Client: One aspartate stands out at this site, a charged residue on a largely nonpolar stretch of helix. It belongs to my target, bacterial S-adenosylmethionine decarboxylase proenzyme.

The target sequence is: MNKPLGRHILCEAYGCNPEVLTSRALVEAVMVDAALQAGAEIREVAFHQFSPQGVSGVVVISESHLAIHTWPEYGYAAIDVFTCGDRVDPWDACQRLLTEFGATHSTTTEIERGKFEHQPQPREQEVANPA

My starting nanobody is: QVQLQESGGGLVQPGGSLRLSCAASGFTSGTFLMSWVRQAPGEGREWVSSIFLGSGFKYYDDSVKGRFTIARDNVKNTLYLLMDSLKSDDTAVYYCTTLINDEEEGRARLVWGQGTQVTVSS

Structure prediction before any mutation:
């Protein structure tokens, strides 16, 4: 009965070039470009480059987020696309990421998030009201 | 086969300008991203700017935003990097590179040019 709160696509990207996956600048650029092309509105971006290699990062959008962690040593990236509205199709965003990373093959899984058997009850004690 | 050849480097004073060119040939349907990468002596590679061929989206590293412009001429198959307000920290060999999907190898790979030297000297 209840519509899930969100859709979560887990993307396994294989066959990516290791030098691309180790580049924080390129990984960030690919993630941002794919989000924009999928119609997302970007709120915040945070990316970190690990030593000796690998990048982890997130693009926060109005409808939730995209996330990634790369393993350049395997030519592999683990990608998450989580949306909570209808404006951005998470499958479209995933396909754009796969194309822009140059993945030669991939597997994807969709998980519904926030499924309830019954309508959850809001808590009675409310958080302080922002203005 | 994709082949890349850079040109346009040289010696310039701080505050000066240069335009780098990258002649590209042998493109296939698997080519979607072209980039400028630089490497100073004793340093690692630094991605400077990229252009995505499908979307036209342009990426710039923070160190060059507002000073460098990436552009592509689809008719001439040429990638450009217009560099303004050059600083000594911009001294490096500049490489053109592209990411292709190599279906025979089963993975993406980068193709590199030979590089062109940019020297900014006061």
């Amino acid at each position: 009965m209840n519509k899930p709160l969100g859709r979560h696509i887990l993307c396994e990207a294989y066959g990516c070039n290791p030098e691309v996956l180790t580049s924080r600048a390129l990984v960030e650029a690919v993630m941002v470009d794919a989000a924009l092309q999928a119609g997302a509105e970007i709120r915040e971006v945070a990316f970190h480059q690990f030593s000796p290699q690998g990048v982890s990062g997130v693009v926060v959008i109005s409808e939730s987020h995209l996330a990634i962690h790369t393993w350049p040593e395997y030519g592999y990236a683990a990608i998450d696309v989580f949306t909570c509205g209808d404006r951005v199709d998470p499958w479209d965003a995933c396909q754009r990421l796969l194309t822009e990373f140059g993945a030669t093959h991939s597997t994807t899984t969709e998980i519904e998030r926030g499924k309830f058997e019954h309508q959850p009850q809001p808590r009675e004690q409310e958080v302080a009201n922002p203005a | 086969q994709v082949q890349l050849q850079e040109s346009g480097g040289g010696l310039v004073q701080p505050g000066g300008s240069l335009r780098l060119s990258c002649a590209a040939s042998g493109f296939t349907s698997g080519t979607f991203l072209m980039s400028w990468v630089r490497q100073a002596p004793g340093e690692g590679r630094e991605w400077v700017s990229s252009i995505f061929l499908g979307s036209g989206f342009k990426y710039y590293d923070d160190s060059v935003k507002g000073r460098f412009t990436i552009a592509r001429d689809n008719v001439k198959n040429t990638l450009y990097l217009l560099m303004d307000s050059l600083k000594s920290d911009d001294t490096a060999v500049y490489y053109c590179t592209t990411l292709i999907n190599d279906e025979e190898e089963g993975r993406a790979r980068l193709v590199w040019g030979q590089g062109t030297q940019v020297t900014v000297s006061s």

How do they meet?

Consultant: Every structure and binding effect here is computed, and none is measured. Numbering runs sequentially along each chain, with no antibody scheme. Your aspartate is target D33, which hydrogen-bonds to S55 in the binder's CDR2, while binder F52, F57 and Y59 lie along the same helix. In the framework, W47 rests on target S23, A25 and L26, and R45 and D61 form salt bridges with target E19 and R24, respectively.

Client: Binder A108, in CDR3, just grazes target N17 and G102. Would you expect A108->I to loosen the hold?

Consultant: Yes, the predicted hold loosens. The variant has no reliable pose, so I can only infer that a branched, nonpolar side chain fits poorly here. The starting design remains the parent, the best so far, on which each change is made.

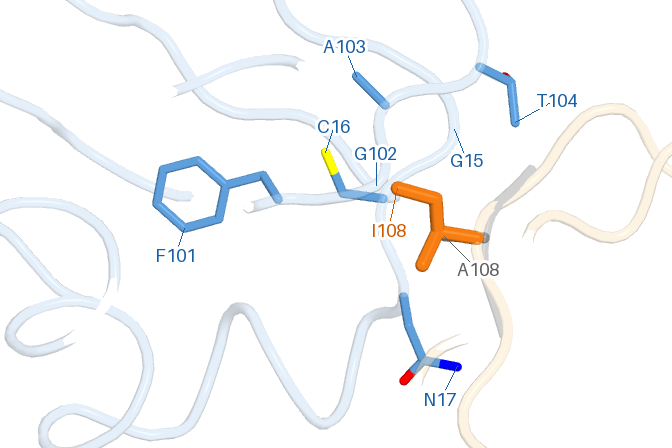
A108->I is overlaid on the parent's pose near target N17 and G102, with the old side chain gray, the new one orange and target residues blue. In every panel, a dashed line is a polar contact in that particular model; the text follows the consensus of the predictions, so the two can differ.

Client: Binder F52 lies against target A29, V30 and D33. Would F52->D bind any differently from the parent?

Consultant: Yes, more weakly in the prediction, and its placement is uncertain. Aspartate probably gives up the ring's nonpolar contact while bringing a negative charge close to target D33.

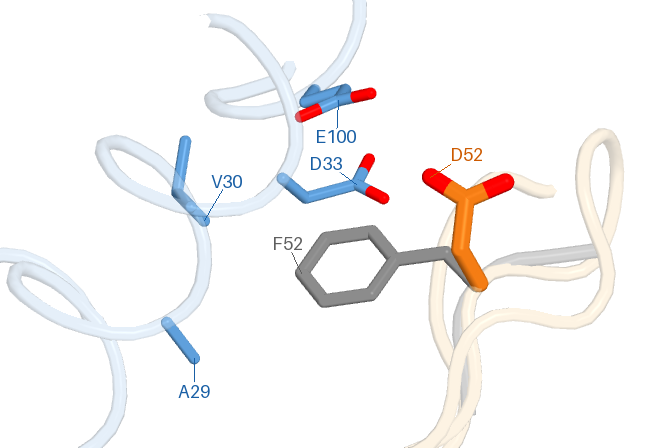
F52->D is overlaid on the parent's pose beside target A29, V30 and D33.

Client: L99 in CDR3 touches target V20. Rank L99->H against the parent: which binds more strongly?

Consultant: The parent is predicted to. No dependable arrangement emerges for histidine, whose polar ring may be a poor partner for valine.

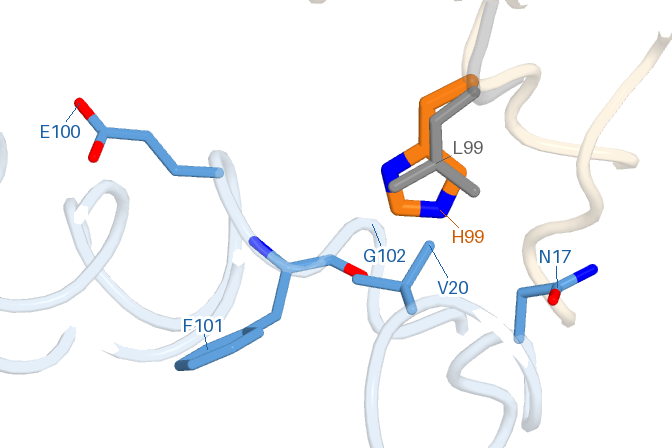
L99->H is placed on the parent's pose near target N17 and V20.

Client: Binder S55 touches target Q37 besides bonding to D33. Would ordering S55->N give me a better binder?

Consultant: No, expect a worse one, with no settled pose. Asparagine can also donate hydrogen bonds, but its longer reach may not suit the spacing that serine's hydroxyl does.

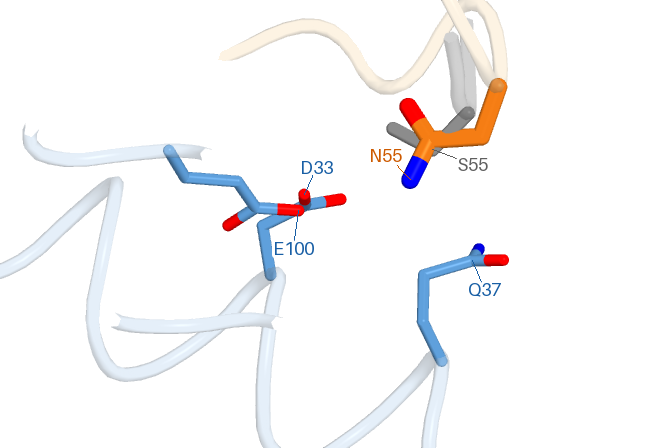
S55->N is overlaid on the parent's pose beside target D33 and Q37.

Client: Back at binder L99, against target V20, does L99->F weaken binding?

Consultant: Yes, it is predicted to, and the new contacts can't be trusted. Phenylalanine is hydrophobic too, which suggests that size or shape matters here as well.

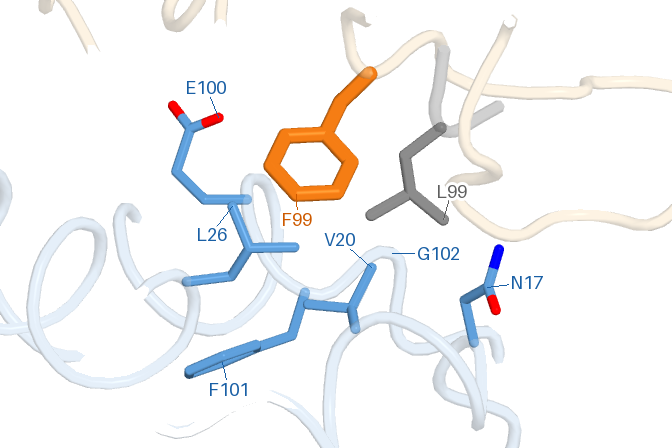
L99->F appears with target N17, V20 and L26.

Client: Binder F57 covers target V32 and L36. What happens to binding if we go with F57->L?

Consultant: Computed binding gets weaker, and the pose is unresolved. Leucine may be unable to span those two nonpolar side chains as a broad ring does.

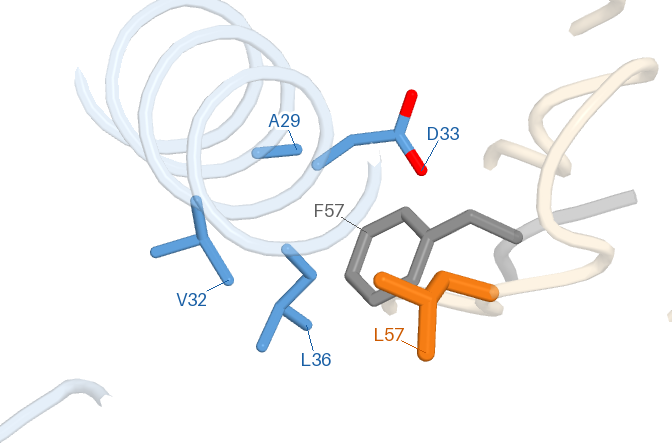
F57->L is shown beside target V32, D33 and L36.

Client: R107 in CDR3 only brushes target G15, P18 and T104. Would you expect R107->K to loosen the hold?

Consultant: No, the modelled hold is about the same. Lysine settles against target G15 and keeps the positive charge, which may be enough for so light a contact. The parent keeps R107.

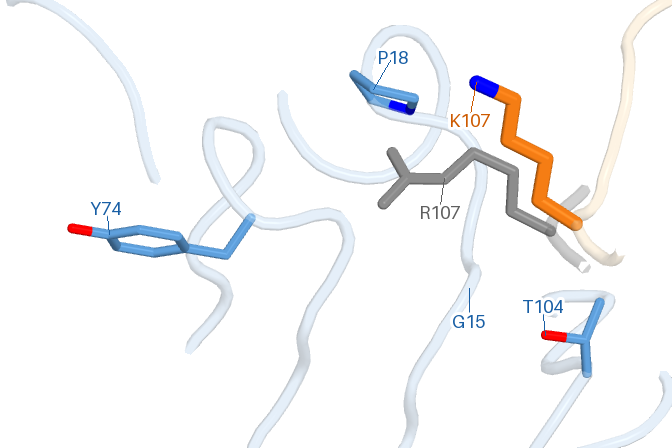
R107->K appears with target G15, P18 and T104.

Client: Binder Y59 lies over target A25 and A29. Would Y59->I bind any differently?

Consultant: Yes, it is predicted to bind more weakly, with no clear placement. These alanines, a helical turn apart, offer a low surface that a flat ring probably covers better than a short, branched chain.

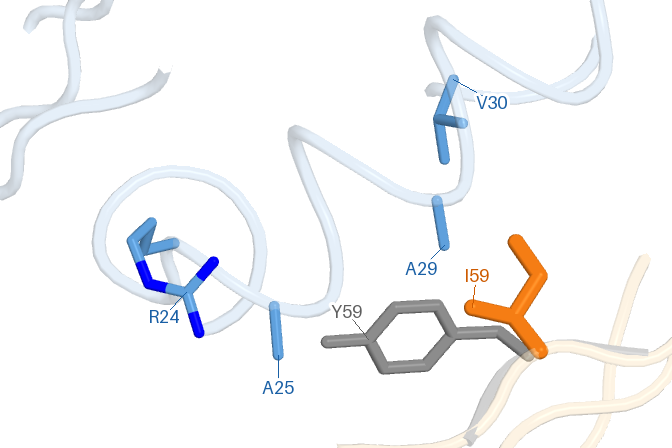
Y59->I is overlaid on the parent's pose near target A25 and A29.

Client: F32 in CDR1 rests on target E100. Which binds more strongly, F32->L or the parent?

Consultant: The variant appears stronger in the prediction and becomes the parent. Its L32 rests on target T99. Elsewhere, binder R107 now lies against target P18, and the backbone of binder A108 hydrogen-bonds to target N17. The smaller side chain may let CDR3 settle closer.

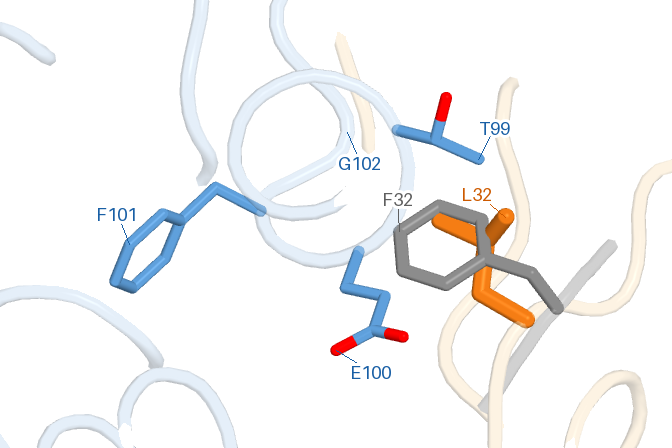
F32->L is shown with target T99 and E100.

Client: In this parent, F52 touches target A29, V30, D33 and E100. Would ordering F52->Y give me a better binder?

Consultant: No, a worse one is predicted. Tyrosine hydrogen-bonds to target E100 but loses V30. Binder S55 trades target Q37 for L36, binder F57 loses target D33, and binder Y59 loses target A29, although binder R107 gains hydrogen bonds to the target backbone at G15 and G102. The hydroxyl seems to shift CDR2, costing more in fit than the new bonds repay.

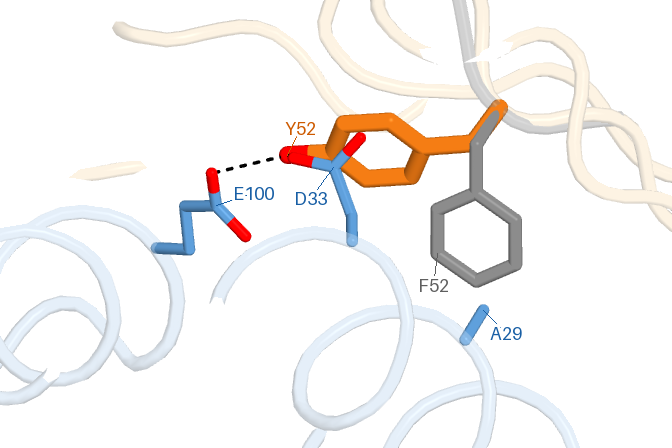
F52->Y appears with target A29, D33 and E100, with the parent laid onto the variant's pose.

Client: Binder L99 still meets target V20. Does L99->T weaken binding?

Consultant: Yes, predicted binding falls sharply, and no credible pose remains. Threonine is shorter and more polar, so it probably covers the valine poorly. Together with histidine and phenylalanine, it points to a need for both leucine's shape and its nonpolar character.

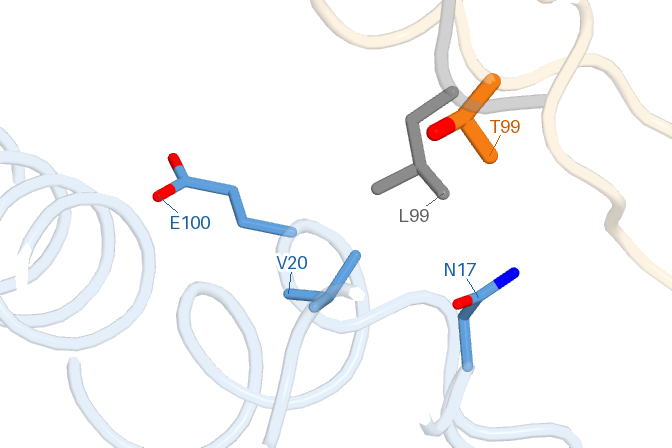
L99->T is placed on the parent's pose near target N17 and V20.

Client: L110 in CDR3 leans on target E19. What happens if we go with L110->E?

Consultant: Modelled binding gets much weaker. The geometry is uncertain, but repulsion between the new glutamate and the target's is a likely cause.

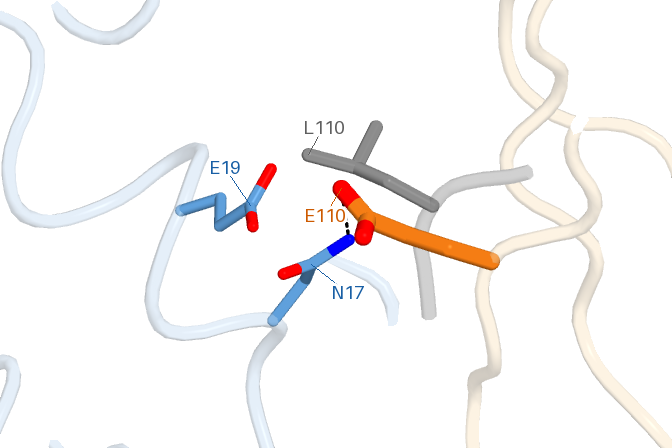
L110->E is shown beside target N17 and E19.

Client: Binder S55 still bonds to target D33 and touches Q37. With L32 now in the binder, would you expect S55->N to loosen the hold?

Consultant: Yes, the expected hold loosens greatly, again without a reliable pose. The CDR1 change apparently does nothing to accommodate asparagine in CDR2.

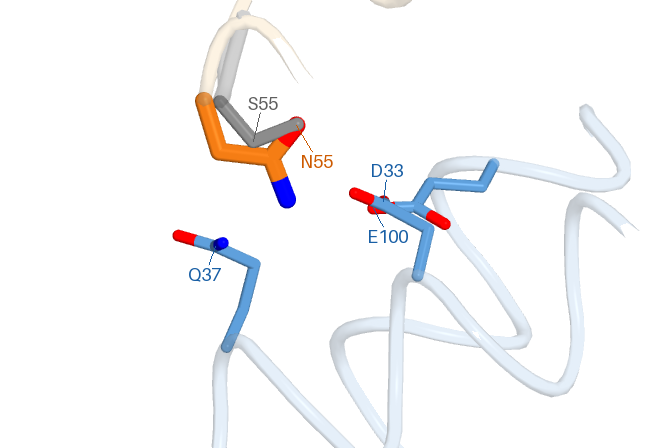
S55->N is overlaid on the parent's pose near target D33, Q37 and E100.

Client: Binder Y59 still covers target A25 and A29. Would Y59->W bind any differently from the parent?

Consultant: Yes, more strongly, by prediction. Tryptophan touches the same alanines, so the contacts alone don't explain the gain, though its wider ring may cover them more fully. That would also fit the loss with isoleucine. The parent now carries L32 and W59.

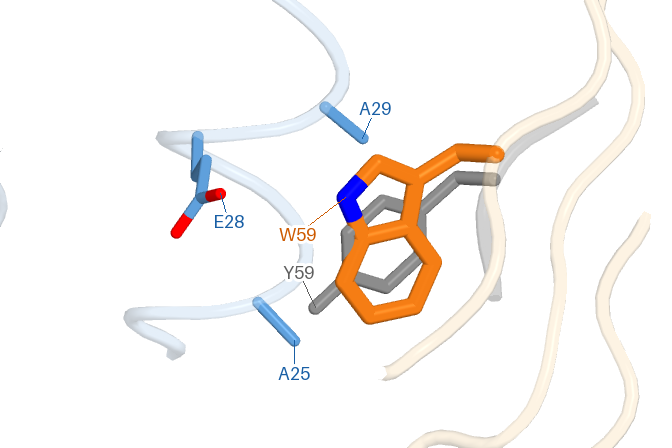
Y59->W appears with target A25, E28 and A29.

Client: Here binder F52 sits on target A29, V30 and D33. How does F52->K rank against the parent?

Consultant: The parent is predicted to bind far more strongly, and the variant finds no convincing placement. Lysine might seem a natural partner for target D33, but either charge, and even an added hydroxyl, fares worse here. The position seems to need a wholly nonpolar ring.

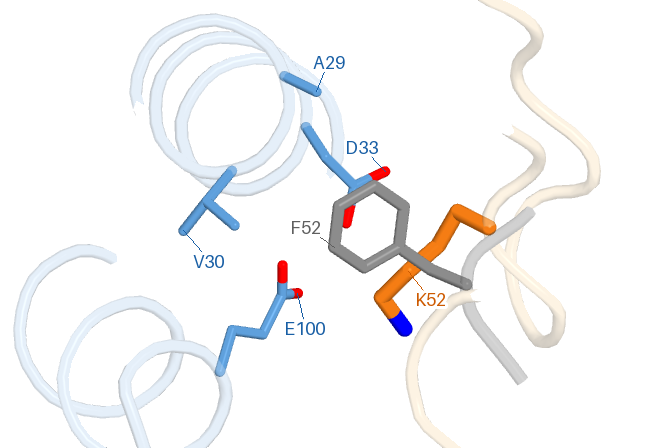
F52->K is shown beside target A29, V30 and D33.

Client: Binder A108 bonds through its backbone to target N17. Would ordering A108->Q give me a better binder?

Consultant: Yes, a far better one is predicted, and it becomes the parent. Q108 keeps that bond, nestles against target N17 and G102, and hydrogen-bonds to the backbone of target E100. Binder L32 also gains contact with target E100, and binder N101 bonds to the backbone of target T99. Unlike isoleucine, glutamine has a slender stem and a polar tip, which probably suit the exposed backbone at this helix end.

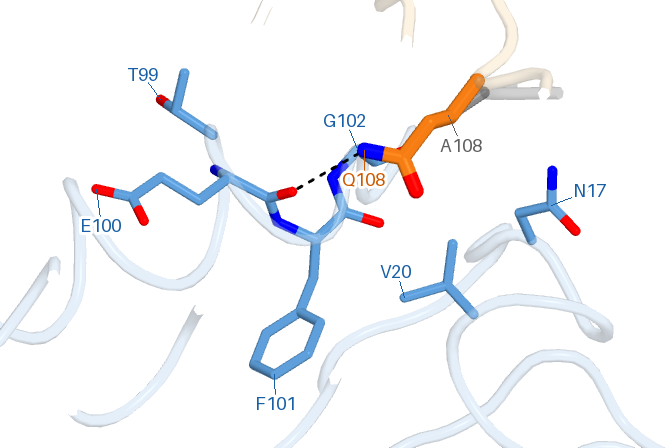
A108->Q appears with target N17, T99, E100 and G102.

Client: Binder F57 now contacts target V32, D33 and L36. Does F57->K weaken binding?

Consultant: Yes, severely in the prediction, leaving no trustworthy pose. As with leucine, losing the ring probably uncovers target V32 and L36, and any attraction to D33 seems too little to compensate.

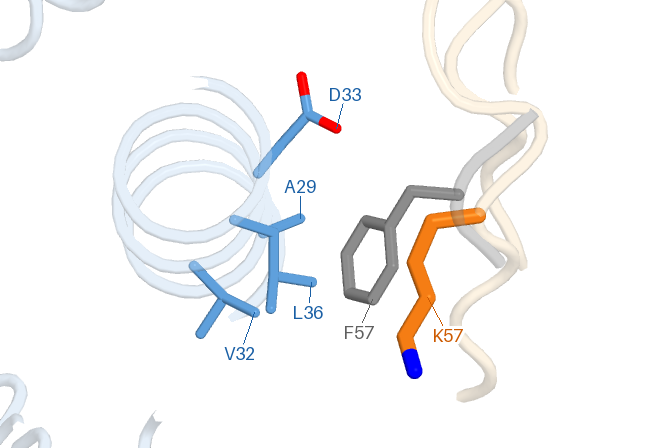
F57->K is shown with target V32, D33 and L36.

Client: Binder S55 retains its bond to target D33 and its contact with Q37. What happens if we go with S55->Y?

Consultant: Computed binding gets much weaker, and the variant can't be placed with confidence. Tyrosine has a hydroxyl but holds it much farther out. Like asparagine, it is probably too long for this spot.

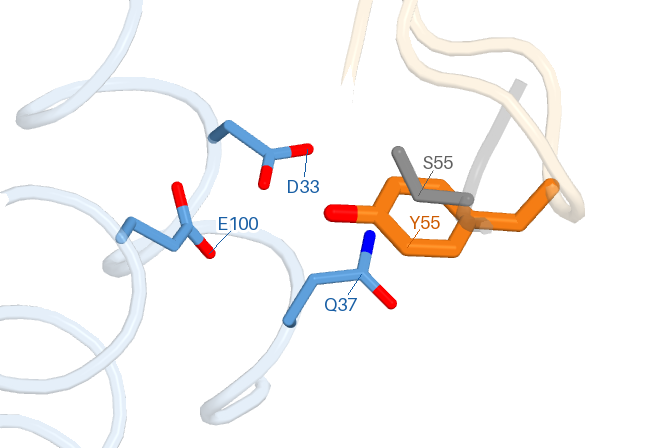
S55->Y is overlaid on the parent's pose beside target D33 and Q37.

Client: Which design comes out best overall?

Consultant: The one carrying F32->L, Y59->W and A108->Q. It is predicted to bind far better than the start, with a confidently modelled interface in which binder W59 also hydrogen-bonds to target E28.

Its sequence is: QVQLQESGGGLVQPGGSLRLSCAASGFTSGTLLMSWVRQAPGEGREWVSSIFLGSGFKWYDDSVKGRFTIARDNVKNTLYLLMDSLKSDDTAVYYCTTLINDEEEGRQRLVWGQGTQVTVSS

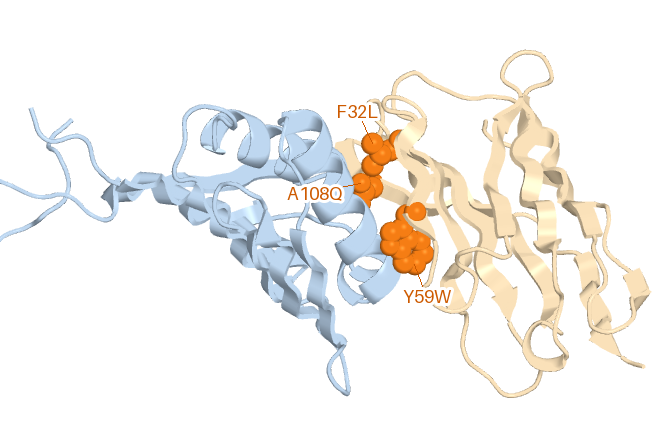
The whole final complex is shown with the target pale blue, the binder pale orange and the side chains that differ from the start as orange spheres.

Client: So what does this target want from a binder?

Consultant: The predictions favor broad rings along the target helix from A25 to L36: phenylalanine at binder positions 52 and 57, and tryptophan at 59. Beside them, they favor a small serine at 55 to bond with target D33. Framework W47 and D61 support this face through target A25, L26 and R24, though no variant tests them.

In CDR3, they favor leucine at 99 against target V20, leucine over glutamate at 110 beside target E19, and glutamine at 108 to reach the target backbone. Binder position 107 accepts arginine or lysine, and position 32 in CDR1 does better with leucine than phenylalanine.

They argue against replacing the CDR2 rings with charged or aliphatic side chains, enlarging binder S55, reshaping binder L99, putting isoleucine at 108, or setting an acid beside the target's acids. Even an extra hydrogen bond, as with tyrosine at binder position 52, looks like a poor trade when it disturbs the nonpolar fit along the helix.